# A minibinder for a RusA family endodeoxyribonuclease

The binder covers several β-strands of the target, together with neighbouring helices and loops. This surface mixes aromatic and aliphatic side chains with charged groups and accessible backbone. The target is a RusA family crossover junction endodeoxyribonuclease from Hyphomicrobiales, and the minibinder has 67 residues, arranged as five strands and a short helix.

Target sequence: MTAALAKTGARRRGIGEPGEGAADAVAPSLPVSFTIPTPPSANHLFRNVKGVGRVKAKHYEDFQRMAVAAVRRQKVPSFDGRVILVFGIERMDDRSDIDNRLKGAIDALVVAGIIQDDRFVTALWAAWLPPANGLTHVIIAPATEPLRVEFRPATSGACGSWFLAPSNEGDHDGHQPQ

Starting binder: MKYKILKIIEIDNSKLKDGKYTKYEFEFEDKNGNKYEYTLYLSSSAREFKTFKIRFYDNGSVELKFQ

Here is the predicted structure of the unmutated complex.
């Protein structure tokens, strides 16, 4: 949920507020967390049409439309530069390869306008989550800042979640030689 | 906190967007003995950075930083 722009009475970031400088509402160091539907397997995104070439499968078009709607409902901002992605994928099928879900997830971010092109994805973490609602949990952050995340599994039938953790404080719990 | 790299694979874009990724599979174990597997994919665009650093914390969090 991106509620940072929900100020009542302000049409947009106030011009002239001390300290905001350039009205850069979405700073590169501000990670964002949201969900989309889990995409179809990469092997099933396209089909060949005689005389045309590769075209999107219908279920992939439907997925993309649903993912865009989800992104808009959650008011996910756009990122202009290189990013780090984290995907937590609720595992609804016990035989899927996680690699097969990544192409559709990245494509959805491009189609939704969150990133301009998949070439801006510098790094991607991926992990399965327990089965739940068929969602893919996304964290996106600028690649120019450290990104710290924590996975906390649920103790019941609910899936776990990735949590954003402070990246600028110098974490004290996990300080270890690398 | 313990971790180990299970494998390092260069993968084609057939399963990801256009571009090549190096895949790192990690296993780590938290202080309670729970084991987690994570996968990191570094794209060819990471060439604009000289290095990267992964830090694993005792509370199970993971930090990624490019330099």
């Amino acid at each position: 949920m991106t509620a940072a722009l929900a100020k009542t009475g302000a049409r947009r970031r106030g011009i002239g507020e001390p300290g905001e400088g350039a009205a850069d509402a979405v700073a590169p160091s501000l990670p964002v967390s949201f969900t989309i539907p889990t995409p179809p397997s990469a092997n099933h995104l396209f089909r060949n049409v005689k005389g045309v070439g590769r075209v999107k499968a219908k279920h992939y078009e439907d997925f993309q439309r649903m993912a865009v709607a989800a992104v808009r409902r959650q008011k996910v901002p756009s990122f202009d530069g290189r990013v780090i992605l984290v995907f937590g994928i609720e595992r609804m099928d016990d035989r899927s390869d996680i690699d097969n879900r990544l192409k559709g997830a990245i494509d959805a971010l491009v189609v939704a306008g969150i990133i301009q092109d998949d070439r801006f994805v510098t790094a991607l973490w991926a992990a399965w989550l327990p089965p739940a609602n068929g969602l893919t949990h996304v964290i996106i952050a600028p690649a120019t800042e450290p990104l710290r995340v924590e996975f906390r599994p649920a103790t019941s039938g609910a899936c776990g979640s990735w949590f954003l953790a402070p990246s600028n404080e110098g974490d004290h719990d996990g300080h270890q030689p690398q | 906190m313990k971790y180990k790299i299970l494998k390092i694979i260069e993968i084609d874009n057939s399963k990801l967007k256009d571009g090549k990724y190096t895949k790192y599979e990690f296993e780590f174990e938290d202080k309670n003995g729970n084991k987690y597997e994570y996968t990191l994919y570094l794209s060819s665009s990471a060439r604009e950075f000289k290095t990267f650093k992964i830090r694993f914390y005792d509370n199970g969090s993971v930090e990624l930083k490019f330099q």

All structures and effects described here come from computer prediction, and none has been confirmed by experiment. Each mutant is made from the working design, the best so far, and compared with it. Substitutions are always in the binder, and residues numbered above 67 always belong to the target.

## The paired strands

Per the model, binding after Thr39→Asn moves upward relative to the starting design. Position 39 lies in the binder's third strand, where its backbone pairs with target Ala126. Asparagine keeps this pairing and adds a side-chain hydrogen bond to the Ala126 backbone. Its amide extends farther than the threonine hydroxyl, which probably lets it reach the target's strand. Asn39 enters the working design.

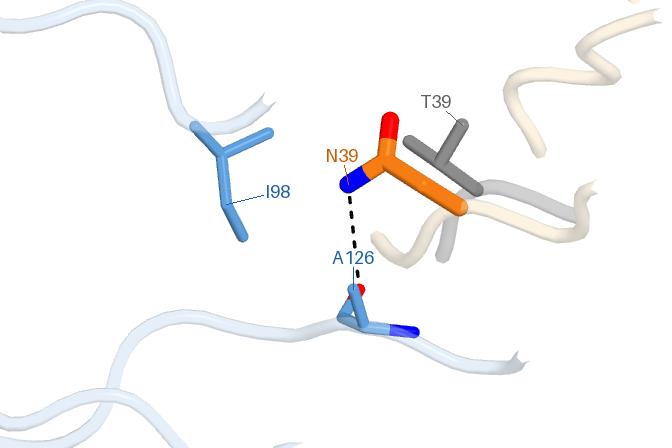
Thr39→Asn near target Ile98 and Ala126, with the old side chain gray, the new one orange and target residues blue. Here and below, any dashes link polar atoms that lie close in one sampled model; some don't hold up in repeat predictions, and the text doesn't count them.

The double change Ser45→Ala and Leu64→Phe is about neutral for predicted binding. In the binder's helix, alanine trades serine's hydrogen bond to target Arg82 for simple contact. In the fifth strand, phenylalanine rests against Trp125 and pairs with the Leu147 backbone, just as leucine does. Binder Leu16 and Phe26 gain contacts with Ile106 and Trp125, respectively, but small gains and losses may cancel. Neither substitution is kept.

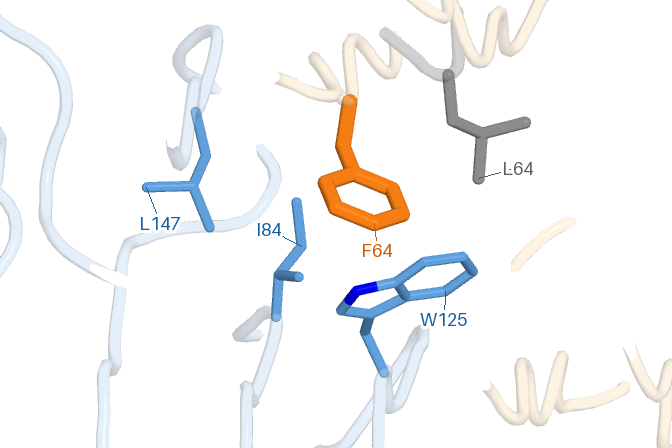
Leu64→Phe beside target Ile84, Trp125 and Leu147.

With Tyr41→Leu in place, predicted binding falls. This third-strand tyrosine lies against target Asp99, Leu102 and Leu124, and hydrogen-bonds to Asp99. Leucine preserves the contacts with both leucines and the backbone pairing with Leu124, but loses Asp99 entirely. The site seems to need both a nonpolar body and a polar tip, so Tyr41 stays.

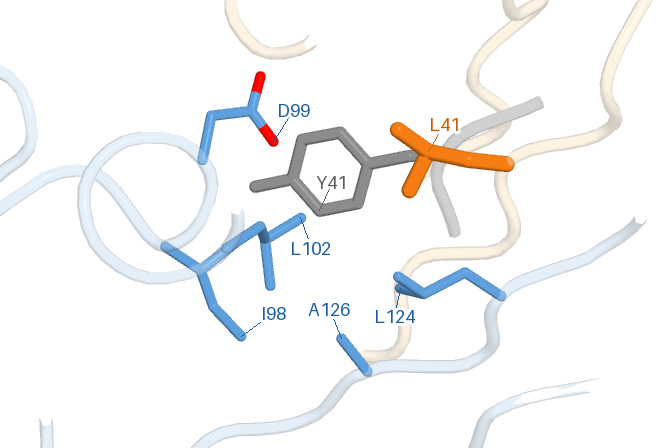
Tyr41→Leu among target Ile98, Asp99, Leu102, Leu124 and Ala126.

## The Trp125 face and its borders

When introduced together, Tyr38→Leu and Phe49→Tyr improve predicted binding. Leucine in the third strand meets the same target residues as tyrosine, Trp125 and Trp162, and its aliphatic side chain is a reasonable partner for their rings. In a loop, Tyr49 grazes Thr122 and Ala143, whereas phenylalanine has no lasting contact. Binder Ile54 also settles against Trp125. The credit cannot be divided between the substitutions, and both are carried forward.

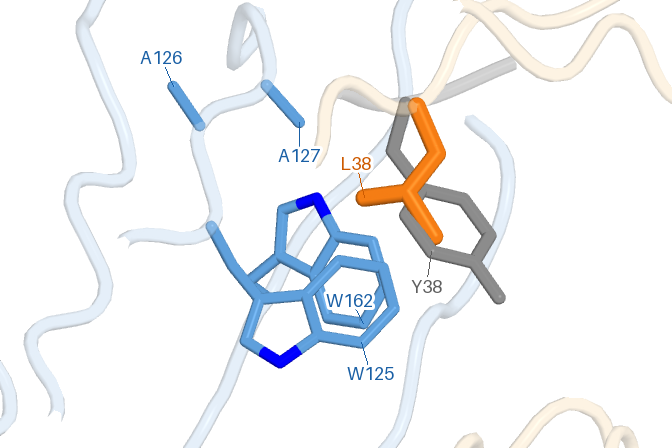
Tyr38→Leu with target Trp125, Ala126, Ala127 and Trp162.

After Ser14→Val and Asn59→Asp, modelled binding moves upward relative to the working design. Val14, in the first strand, brushes target Asp99, where serine makes no steady contact. Loop residue Asn59 only skims Arg148 and Glu150, but negatively charged aspartate forms a salt bridge with Arg148.

Elsewhere, binder Lys17 gains contact with Asp107 and escapes the like charge of Lys103, though it loses its salt bridge to Asp118. The backbone of binder Asp18 now hydrogen-bonds to Asp118. Better charge matching may explain the gain, but neither substitution is tested alone. Both join the working design.

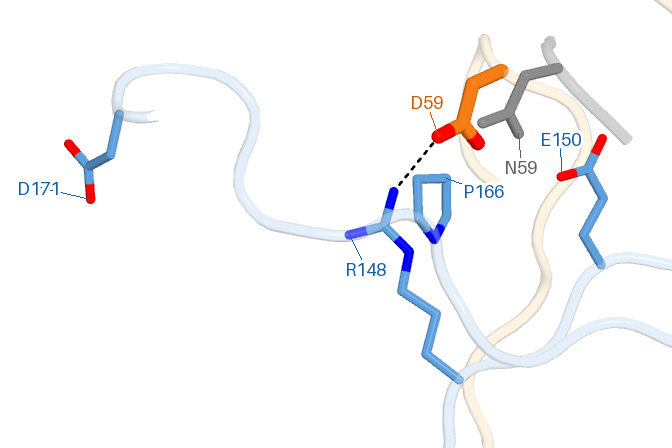
Asn59→Asp near target Arg148, Glu150, Pro166 and Asp171.

The combination of Phe52→Ile and Ile54→Val helps predicted binding. Both sit in the fourth strand, and position 52 has no stable target contact with either side chain. At position 54, isoleucine makes only marginal contact with Trp125 in the working design, while the smaller valine sits properly against it. Binder Phe56 reaches Trp125 as well. Less bulk may let this strand fit more closely around the tryptophan. The pair is kept.

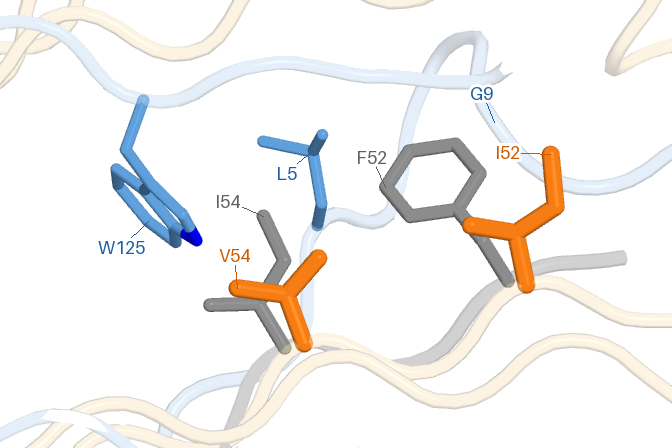
Ile54→Val and Phe52→Ile, with the old binder laid onto the new pose, near target Leu5, Gly9 and Trp125.

## The periphery and the centre of the sheet

With Glu27→Leu and Arg55→Lys in place, predicted binding stays about level. Position 27, in the second strand, has no steady target contact before or after. In the fourth strand, lysine retains arginine's positive charge and adds only a glancing touch to Gln176 in the target's tail. Binder Lys17 loses contact with Ile106, at no evident cost. The working design is unchanged.

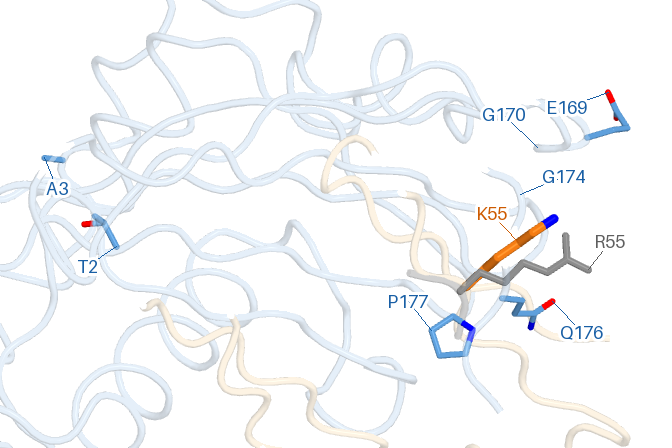
Arg55→Lys near the target's terminal segments, including Thr2, Ala3, Gln176 and Pro177.

Introduced into this binder, Leu40→Lys and Glu48→Gln greatly impair predicted binding. Lys40, in the third strand, still lies against target Trp125, but brings a charge to a nonpolar patch. In the helix, neutral glutamine loses glutamate's salt bridge to Arg82. The binder shifts, and its Phe56, Glu63 and Leu64 come away from Trp125, Pro146 and Ile84, respectively. Either the misplaced charge or the lost salt bridge could be responsible, and both substitutions are discarded.

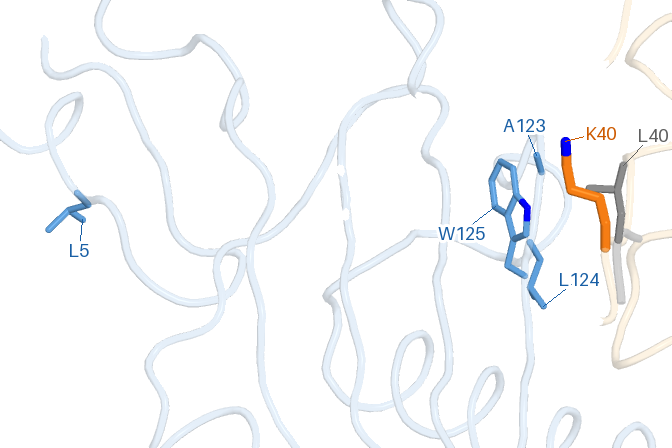
Leu40→Lys beside target Leu5, Ala123, Leu124 and Trp125.

Per the model, Ile9→Thr with Arg55→Lys moves binding neither clearly up nor down. Neither position 9, in the first strand, nor position 55 holds a steady target contact in either design, which fits the lack of effect. Binder Tyr36 loses its contact with Ala158 without an apparent penalty. The mutant is set aside.

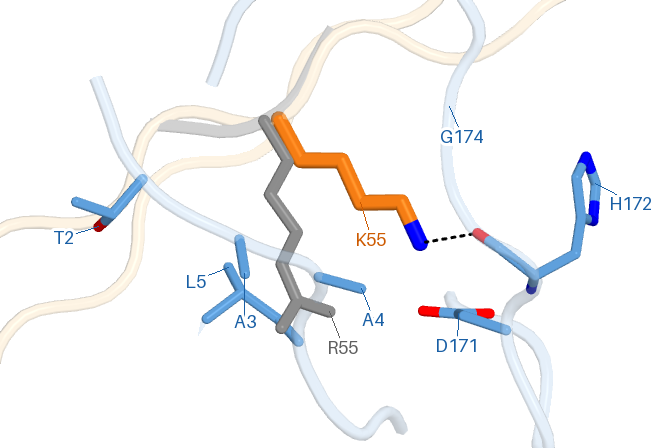
Arg55→Lys with nearby target residues including Thr2, Leu5, Asp171 and His172.

The Val62→Trp change hurts predicted binding. This fifth-strand valine touches target Trp125 and pairs with the Val149 backbone. Tryptophan keeps both interactions and also presses against Val86, Val149 and Trp162. However, binder Phe26 loses Trp125, Leu38 loses Phe151, and Asn39 no longer rests closely against Ala126. The large ring probably crowds its neighbours, and new hydrogen bonds from binder Ser43 to the target backbone do not compensate. A residue can gain contacts while the interface as a whole suffers, and Val62 remains.

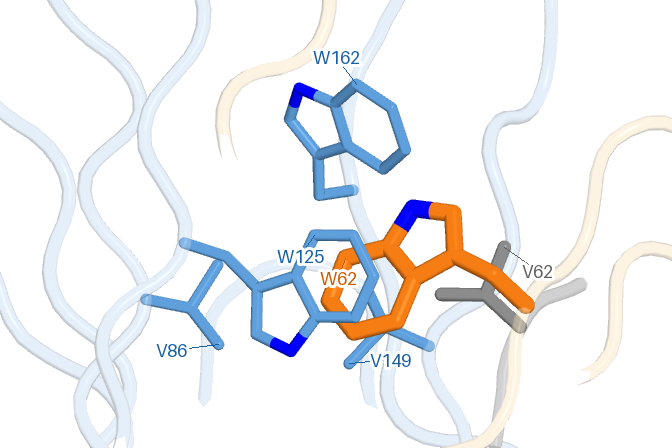
Val62→Trp among target Val86, Trp125, Val149 and Trp162.

With Arg47→Lys and Arg55→Lys in place, modelled binding holds roughly steady. Neither arginine has a lasting target contact. Lys47, in the helix, grazes target Gly9, Lys55 meets target Thr2, and binder Ile52 picks up target Lys7. These contacts with the target's N-terminal segment seem to add little, and both substitutions conserve charge. Neither is adopted.

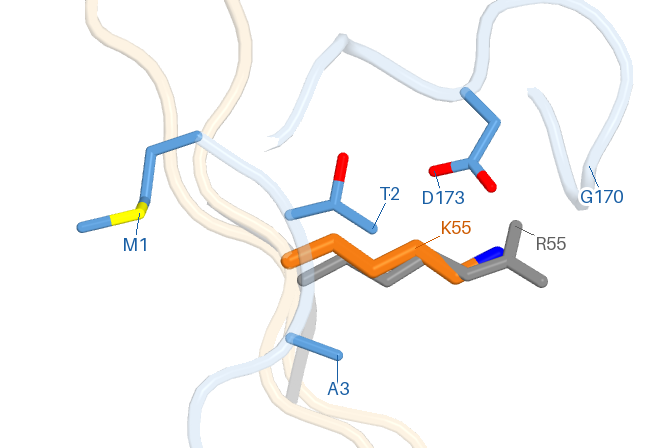
Arg55→Lys near target Met1, Thr2, Ala3, Gly170 and Asp173.

## The third strand and its neighbours

When introduced alone, Leu40→Phe impairs predicted binding. Phenylalanine keeps leucine's contact with target Trp125 and adds Ala123, so the contacts alone do not explain the decline. A rigid ring may fit this space less well than a branched chain. Together with the Lys40 mutant, this suggests a preference for a medium-sized nonpolar residue, and Leu40 is retained.

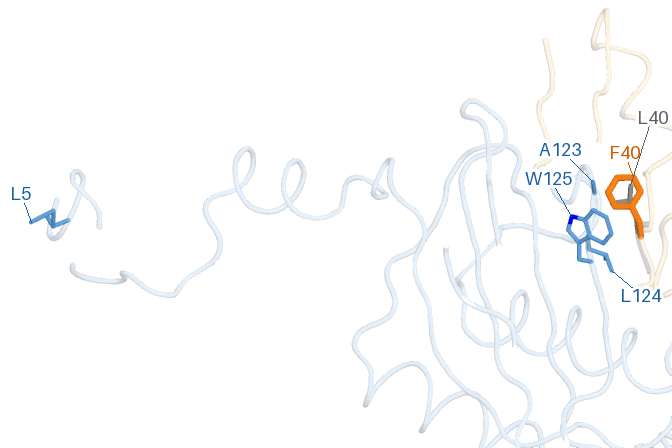
Leu40→Phe beside target Leu5, Ala123, Leu124 and Trp125.

After Asn39→Gly and Ser43→Leu, computed binding moves downward from the working design. Both third-strand positions keep their backbone pairing, with target Ala126 and Thr122, respectively. Leu43 additionally reaches Arg119, and binder Tyr21 gains hydrogen bonds to the target backbone. Glycine, however, loses asparagine's side-chain hydrogen bond and close contact with Ala126, and it generally stabilizes strands poorly. That fits the earlier benefit of Asn39, although Leu43 may share the blame. Neither is kept.

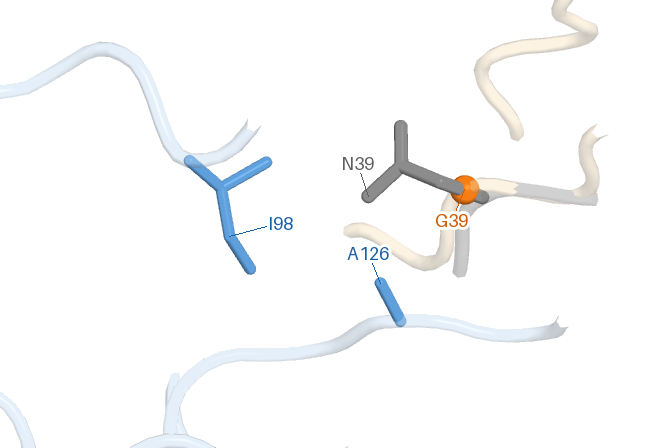
Asn39→Gly near target Ile98 and Ala126.

The paired change Lys23→Arg and Tyr41→Gln hurts predicted binding severely. In the second strand, arginine preserves lysine's contact and salt bridge with target Asp99. Gln41 holds on to Leu124 but loses both Asp99 and Leu102. The binder shifts, and the Asn39 side chain lets go of Ala126. Position 41 is the likelier cause: leucine there gives up one of tyrosine's roles, and glutamine gives up more. The working design keeps Lys23 and Tyr41.

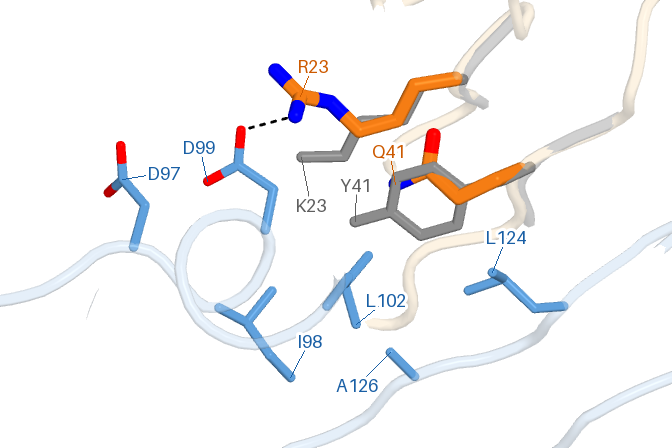
Tyr41→Gln and Lys23→Arg around target Asp99, Leu102, Leu124 and Ala126.

With Tyr36→Phe and Gly60→Leu in place, predicted binding falls. Phe36, in the third strand, stays against target Phe151 and Pro153 but loses Ala158. In the fifth strand, Gly60 only skims Glu150 and Phe151, whereas leucine contacts Phe151 and Pro153 and pairs with the Phe151 backbone. These contacts do not readily explain the decline, especially as losing Ala158 is tolerated in an earlier mutant. Glycine may permit a turn that leucine strains. Both substitutions are dropped.

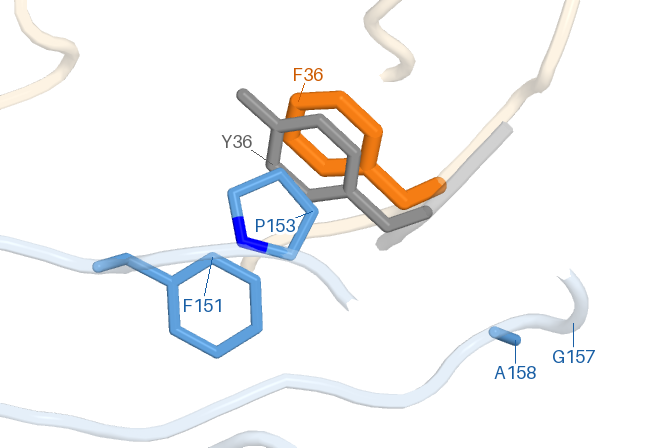
Tyr36→Phe beside target Phe151, Pro153, Gly157 and Ala158.

## The whole interface

The best design overall carries Ser14→Val, Tyr38→Leu, Thr39→Asn, Phe49→Tyr, Phe52→Ile, Ile54→Val and Asn59→Asp. It is predicted to bind far better than the starting design, with a confidently modelled interface.

Final binder: MKYKILKIIEIDNVKLKDGKYTKYEFEFEDKNGNKYELNLYLSSSAREYKTIKVRFYDDGSVELKFQ

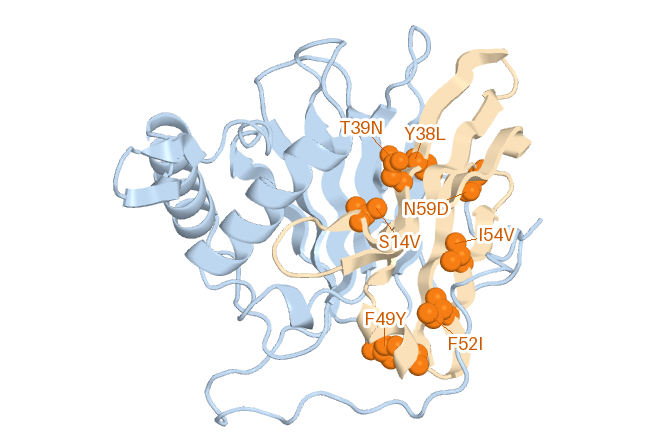
The final complex, with the target pale blue, the binder pale orange and the side chains that differ from the start as orange spheres.

The predictions favor a binder that pairs its third strand with target Thr122, Leu124 and Ala126, and its fifth with Leu147 and Val149. Asparagine at binder position 39 reinforces this pairing. Tyrosine at position 41 spans the nonpolar Leu102 and Leu124 and the charged Asp99. Around Trp125, the favored arrangement is compact aliphatic side chains at positions 38, 40, 54 and 62, accompanied by Phe26 and Phe56.

At the rim, the final model matches charges: binder Lys17 with Asp107, Lys23 with Asp99, and Glu48 with Arg82. None of these is tested in isolation, and the Asp59 salt bridge to Arg148 is not among the final model's steady contacts. Swaps at peripheral positions 9, 27, 47 and 55 make little predicted difference.

The predictions argue against large rings at positions 40 and 62, and against replacing Tyr41 with leucine or glutamine. Less certainly, since these come from double mutants, they discourage a charge at position 40, loss of the acid at 48, glycine at 39 and a bulky side chain at 60.